Editing an antibody Fv against a Halomonas DUF6036 family nucleotidyltransferase

The starting design is an antibody Fv of 227 residues, modelled on the surface of a DUF6036 family nucleotidyltransferase from Halomonas. Every structure and every effect on binding described here is computed, and none is measured.

Target sequence, possibly a single domain of the protein: MVTQSNVPNVEVYVASALDVAISKLGRFGDRDQHDIQALLQLPYVDIGEFERLAREAISYYVGDETRILGNLKVVLDNYHA

Starting design: VH: DVQLKQSGSSLVQPSQSLSVTCTVSGFSLTEYTVHWVRQSPGKGLEWLGVIKYDGETKYNAAFISRLSITKDNSKSQVFFKMNSLQARDTAIYYCARGGPGPLDSWLFDYWGQGTSVTVSS VL: DIQVTQTPSSLSASLGGKVTITCKTSQDINDHLAWYQHKPGKGPRLLIHYTSRLQPGIPSRFSGSGSGRDYSFSISNLEPEDIATYYCLQYVSGSTFGGGTKLEIK

The two are predicted to dock like this:
Amino acid sequence: MVTQSNVPNVEVYVASALDVAISKLGRFGDRDQHDIQALLQLPYVDIGEFERLAREAISYYVGDETRILGNLKVVLDNYHA
Amino acid sequence: DVQLKQSGSSLVQPSQSLSVTCTVSGFSLTEYTVHWVRQSPGKGLEWLGVIKYDGETKYNAAFISRLSITKDNSKSQVFFKMNSLQARDTAIYYCARGGPGPLDSWLFDYWGQGTSVTVSS
Amino acid sequence: DIQVTQTPSSLSASLGGKVTITCKTSQDINDHLAWYQHKPGKGPRLLIHYTSRLQPGIPSRFSGSGSGRDYSFSISNLEPEDIATYYCLQYVSGSTFGGGTKLEIK
């Protein structure tokens, strides 16, 4: 994602990165875990916002919520290690 | 390859029940949700209900009194039953797979071929 | 419950042309809007999710855009195989389809 001048493309870039990272909590293979860590290192991507949005998505989730919460815990633990 | 294959078309008399079997392959019913959606002339596509990995269900409130979704994980089959059909229930009924993640469980990536149901008047 | 209003309900266009279909939602759905193509005798086909992300194998002449409550879907360089009914879907909270748009090519 590249911004030109002061257009608010950073907000679109961050929202897209967070959406992709949260989406990968579903399958959560080795590649997905690496991709999540890479996305969370991108500029302006905030770990607190990631956690907040992930938990919001999980509140509407109709699958195995406990599994997704476990995956989220793995990501947060790795980020803070 | 992910596939959902449905039992064939039905002509149903008013007040009778509809039963449709969705046989899945390429994924496990213990890992994915299966949703049911119908397409009718008056209302287009309409979500009916879902069965979760553990057998729990959620139903559209308009259908909850006459809808039952069950499954057999070992046979990779989901069973849809709707009671008390009337002419307005004439539609094509689909099973569809929900996404695995928190942002796409209500999004349907693979669909069955459909089961055409006509309720005679 | 999130309401979805899809317009137009039908449209007709020429081969090689472009069409645009609109979906409006009753509340912000954070870009969680999908587009389906539905042809008789087949299950619906997912074309686009998350507003603008094309599914694998979907030609780039299909596109989606929008944000908040207002979303658009376009097909450029229309081909005969594009004759179908198109539906949007909000999938942030439950699943709500738009009313559909029947596309004919004259």

Numbering runs sequentially along each chain and follows no antibody scheme. Binder residues are marked VH or VL, and unmarked residues belong to the target.

CDR-H3 reaches across the target's helices and an adjoining loop. VH Pro102 lies among Ile22, Leu25, Ala57, Ile58 and Ile68, with VH Leu103 alongside, while VH Pro100, VH Ser105 and VH Trp106 form hydrogen bonds along the stretch from Tyr60 to Val62. VH Thr33, VH Lys52 and VH Lys58 gather around Val62, and VH Tyr53 covers Gly63 and Asp64. On the other side, VL His32, VL Tyr50 and VL Arg53 meet Asp19, and VL Ser93 touches Tyr60. Each round edits the best design so far, called the reference, and is judged against it.

Round 1 makes the edit VH S105D in CDR-H3, and predicted binding is far weaker. The serine rests against Tyr61 and hydrogen-bonds to the backbone of Val62. With aspartate the complex cannot be modelled reliably, so its contacts are unknown. A carboxylate cannot donate a hydrogen bond as a hydroxyl can, and it may also be too large here. The edit is dropped.

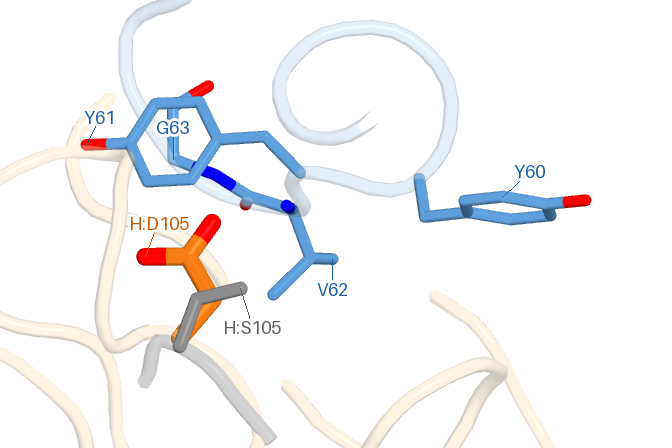
VH S105D overlaid on the reference pose near Tyr61 and Val62, with the old side chain gray, the new one orange and target residues blue. These views use one predicted model apiece and draw its polar contacts as dashes; some don't hold up in repeat predictions, and the text doesn't count them.

Round 2 tries VH S105E, which is far inferior by the score. Again no dependable pose emerges. Glutamate carries the same charge on a longer arm, and the extra reach evidently does not replace the serine's close fit to Tyr61 and Val62. Serine stays.

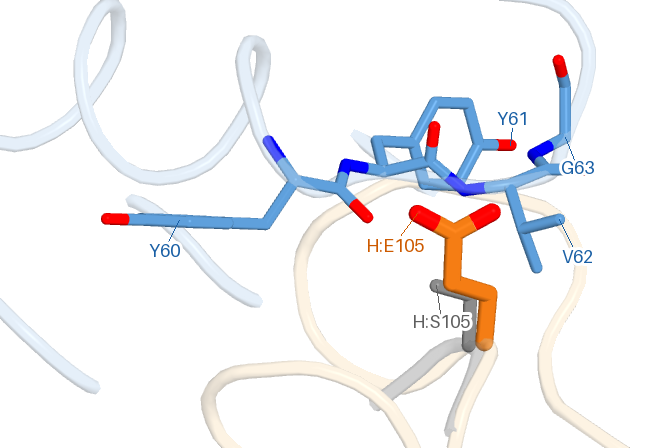
VH S105E overlaid on the reference pose beside Tyr60, Tyr61, Val62 and Gly63.

In round 3, VH Y53R in CDR-H2 makes predicted binding much weaker. The tyrosine lies over Gly63 and Asp64. Arginine might seem a natural partner for that aspartate, but it settles against Arg67, and VH Thr33 loses its contact with Val62. Repulsion between the two positive charges is a likely cause, and the edit is discarded.

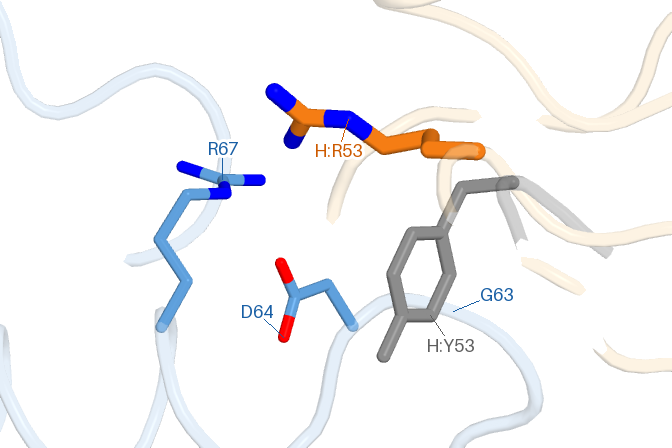
VH Y53R with target residues Gly63, Asp64 and Arg67.

Round 4 brings VH W106Y in CDR-H3, and the variant is far inferior by the score. Tryptophan presses against Val62 and hydrogen-bonds to the backbone of Tyr60, whereas the tyrosine variant has no trustworthy pose. Both side chains are aromatic and can donate a hydrogen bond, but their shapes differ, and tyrosine probably cannot make both contacts at once. Tryptophan is kept.

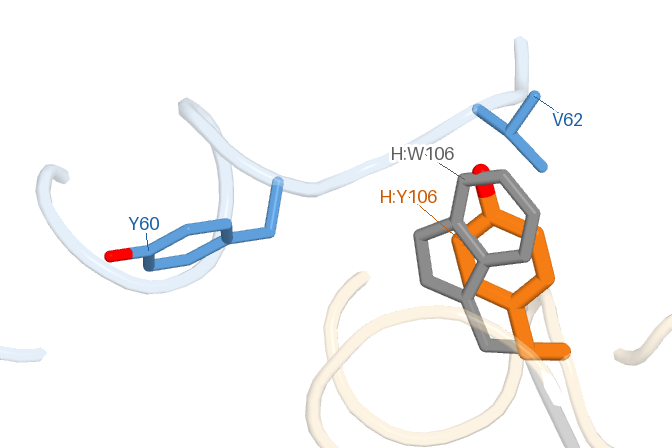
VH W106Y with target residues Tyr60 and Val62.

With VH Y53G in round 5, predicted binding is about the same. Glycine makes no lasting contact, but VH Lys52 now reaches Gly63 and VH Asp54 moves against Asp64, despite their like charges. Farther away, VH Pro102 loses Ile68 and VL Tyr50 loses Asp19. Either the ring contributes little or the rearrangement makes up for it. The reference does not change.

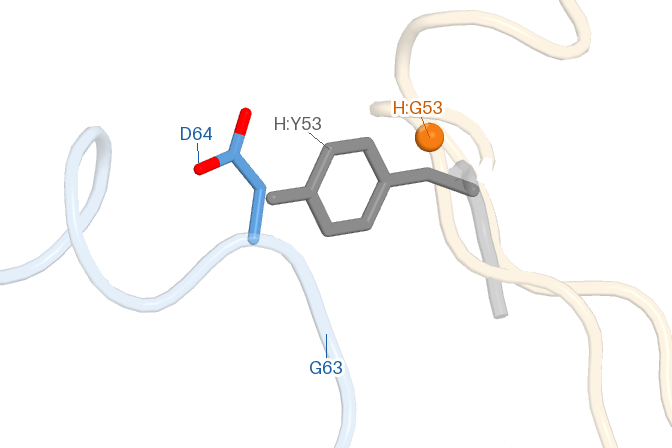
VH Y53G with target residues Gly63 and Asp64.

Round 6 introduces VH L103T in CDR-H3, and predicted binding is stronger. Leucine touches Asp19, Ile22 and Ala57. Threonine keeps only Ile22 of these but adds a hydrogen bond to Ser23. In addition, VL Tyr50 comes against Ser16 and VL Arg53 bonds to that residue's backbone. A short side chain with both a methyl and a hydroxyl seems to suit this partly polar helix face. This variant becomes the reference.

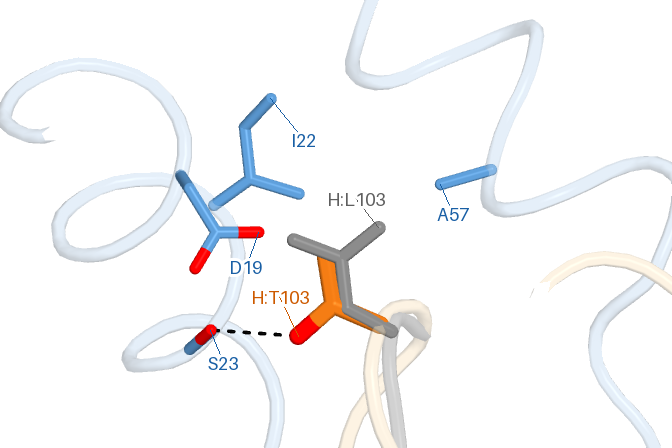
VH L103T with target residues Asp19, Ile22, Ser23 and Ala57.

In round 7, VH S105G is inferior by the score. Glycine only grazes Tyr61 and Val62, and the serine's hydrogen bond is gone. Since removing a side chain cannot crowd the site, the result suggests that serine makes a contribution of its own, although added loop flexibility could also matter. The edit is not kept.

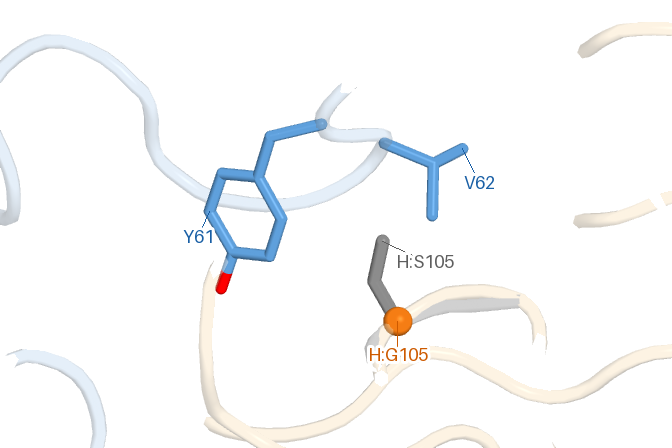
VH S105G with target residues Tyr61 and Val62.

Round 8 tests VH S105R, and predicted binding becomes far weaker. The model finds no convincing arrangement to replace the serine's contacts with Tyr61 and Val62. Positive charge fares as poorly as negative charge, which points toward limited room as a shared cause. The reference stands.

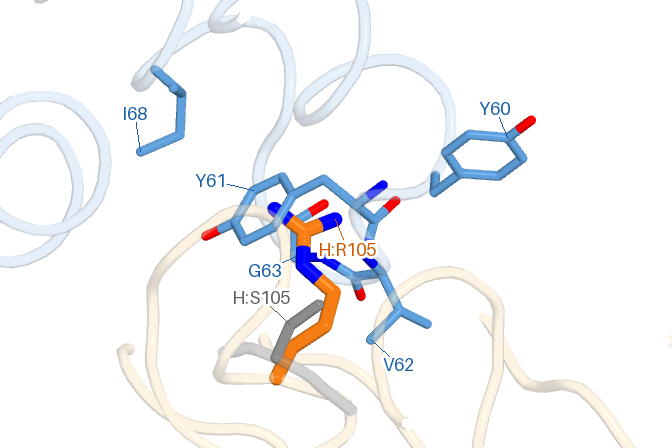
VH S105R overlaid on the reference pose among Tyr60, Tyr61, Val62, Gly63 and Ile68.

VH G101F, the edit of round 9, proves far inferior by the score. This CDR-H3 glycine sits in faint contact with Ser23, Gly26 and Tyr61, and with phenylalanine the pose becomes uncertain. A large, rigid ring probably exceeds the space between these residues. The edit is dropped.

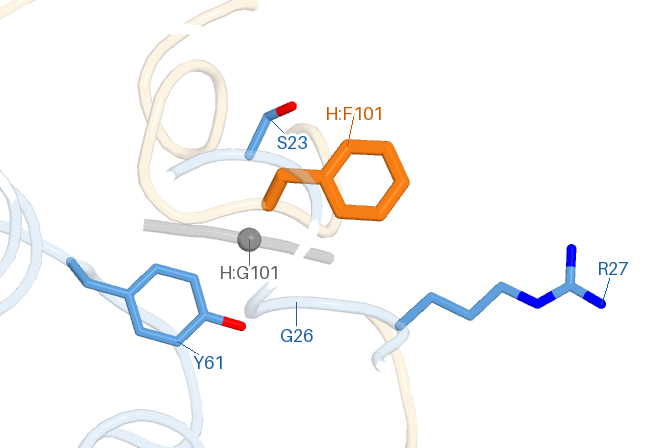
VH G101F with target residues Ser23, Gly26, Arg27 and Tyr61.

Round 10 makes VH S105V, and predicted binding is much weaker, again without a reliable pose. Valine is only modestly larger than serine, but it branches close to the backbone and has no hydroxyl to offer Val62. Even this much bulk appears hard to fit beside Tyr61, so serine remains.

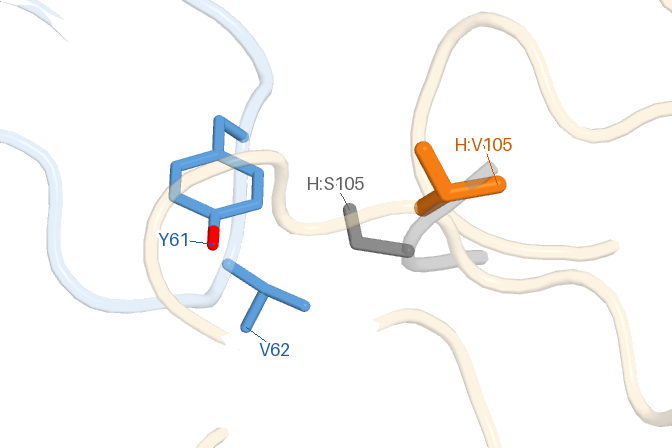
VH S105V overlaid on the reference pose beside Tyr61 and Val62.

In round 11, VH Y53L gives weaker predicted binding. Leucine touches Gly63 and Asp64 just as tyrosine does, so the contacts do not explain the loss, particularly as glycine was tolerated here. Tyrosine is retained.

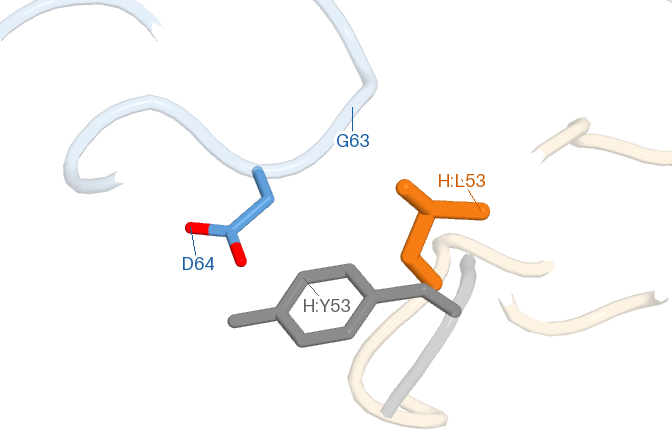
VH Y53L with target residues Gly63 and Asp64.

Round 12 tries VH T103V, which is inferior by the score. Valine has nearly the shape of threonine, with a methyl in place of the hydroxyl. It lies against Ile22 and Ser23 but cannot hydrogen-bond to the serine, and VH Pro102 loses touch with Ile22. As both leucine and valine trail threonine, the hydroxyl probably matters beyond any benefit of small size. Threonine stays.

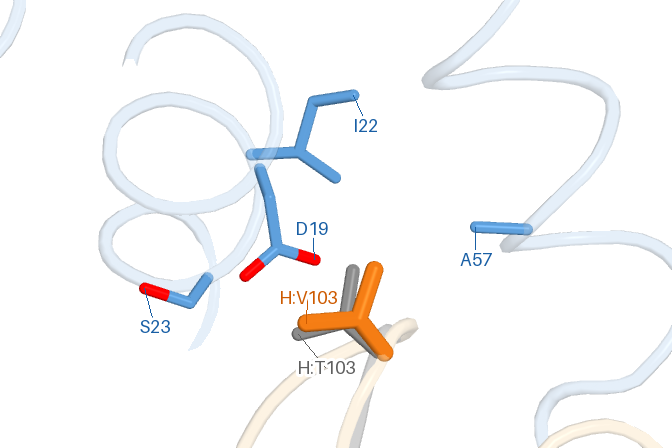
VH T103V with target residues Asp19, Ile22, Ser23 and Ala57.

With VH S105L in round 13, predicted binding is far weaker and the complex cannot be placed with confidence. Leucine branches one carbon farther out than valine, but it presumably still crowds Tyr61 while giving up the bond to Val62. The edit is set aside.

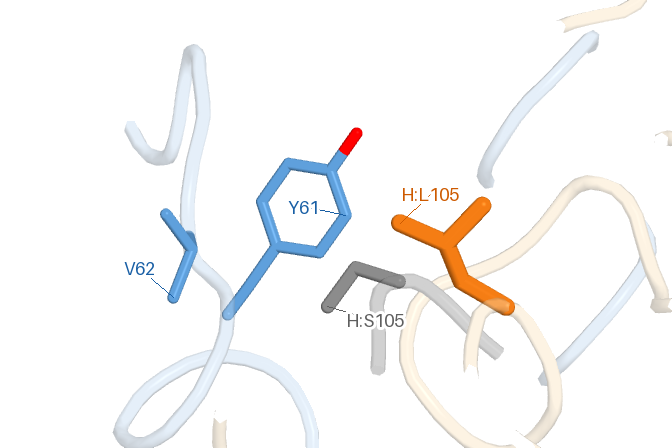
VH S105L with target residues Tyr61 and Val62.

Round 14 installs VH S105F, and this variant is far inferior by the score. A phenyl ring could in principle stack on Tyr61, yet no credible pose results. Every larger replacement tried here has cost more than glycine, consistent with a tight space in which the serine's hydroxyl reaches the Val62 backbone. The reference is unchanged.

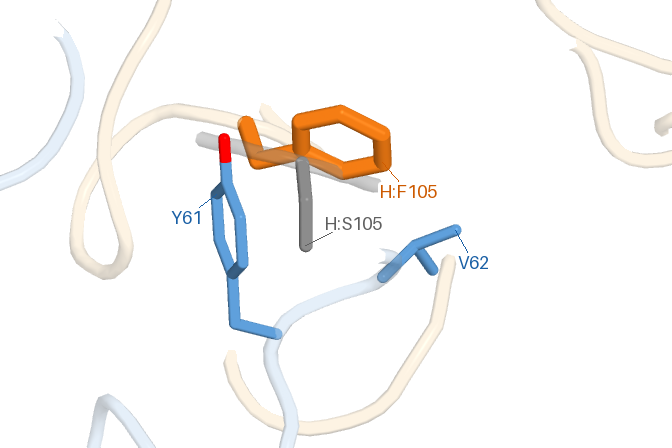
VH S105F with target residues Tyr61 and Val62.

In round 15, VH P102L in CDR-H3 leaves predicted binding much weaker. In the reference, proline nestles among Ile22, Leu25, Ala57, Ile58, Tyr61 and Ile68. Leucine is hydrophobic enough for such neighbours, but its variant has no dependable pose. Proline is more compact and restrains the backbone, and either property may be what seats the loop. Proline is kept.

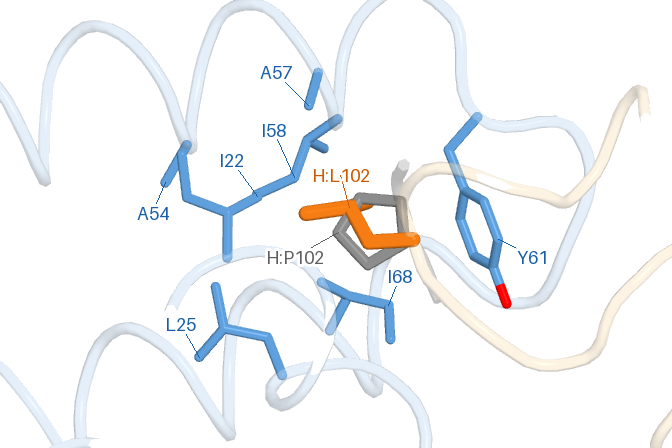
VH P102L with target residues Ile22, Leu25, Ala57, Ile58, Tyr61 and Ile68.

Round 16 makes VH G101N, and predicted binding is stronger. Where glycine only brushed the target, asparagine rests against Ser23. VH Thr103 also closes on Ser23, and VH Lys52 gains contact with Gly63 and a hydrogen bond to its backbone, while VH Pro102 gives up Ile22, Ile58 and Tyr61. A modest polar side chain seems to fit where phenylalanine does not, though the gain may come partly from the wider resettling. The edit is carried forward.

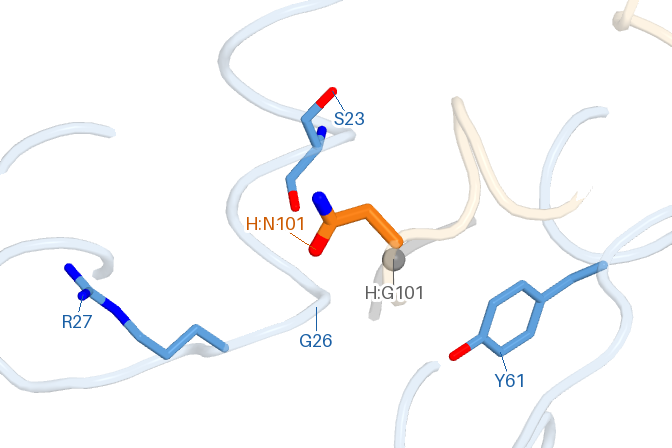
VH G101N with target residues Ser23, Gly26, Arg27 and Tyr61.

The best design overall combines VH L103T and VH G101N. It is far superior to the starting design by the score, and its interface is modelled with confidence.

Final design: VH: DVQLKQSGSSLVQPSQSLSVTCTVSGFSLTEYTVHWVRQSPGKGLEWLGVIKYDGETKYNAAFISRLSITKDNSKSQVFFKMNSLQARDTAIYYCARGGPNPTDSWLFDYWGQGTSVTVSS VL: DIQVTQTPSSLSASLGGKVTITCKTSQDINDHLAWYQHKPGKGPRLLIHYTSRLQPGIPSRFSGSGSGRDYSFSISNLEPEDIATYYCLQYVSGSTFGGGTKLEIK

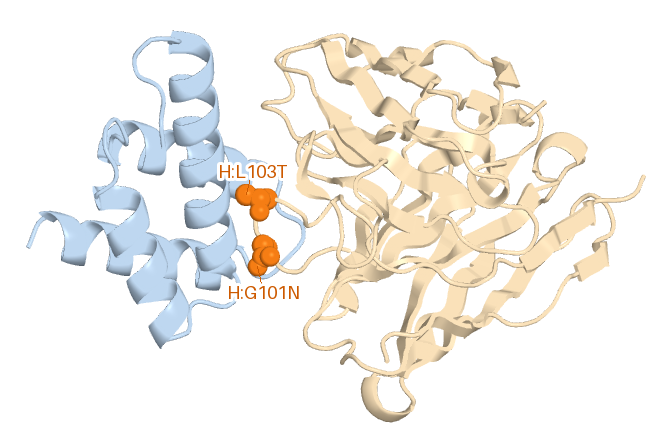
The final complex, with the target pale blue, the binder pale orange and the side chains that differ from the start as orange spheres.

Against this target, the predictions favor a closely fitted CDR-H3. Along the loop and helix end from Tyr60 to Val62, they favor the small hydroxyl of VH Ser105 and the indole of VH Trp106, each bonded to the target's backbone. The hydrophobic patch around Ala57 and Ile68 suits the compact ring of VH Pro102. Near Ser23, modest polar side chains do best, with asparagine at VH 101 and a hydrogen-bonding threonine at VH 103. VH Lys52 at Gly63 and the grip of VL His32, VL Tyr50 and VL Arg53 around Ser16 and Asp19 complete the modelled interface, although no edit tests them.

The predictions disfavor added bulk or a missing side chain at VH 105, tyrosine at VH 106, leucine at VH 102, a large ring at VH 101 and a purely hydrophobic side chain at VH 103. At VH 53, tyrosine and glycine serve about equally, while leucine and a positive charge close to Arg67 are best avoided.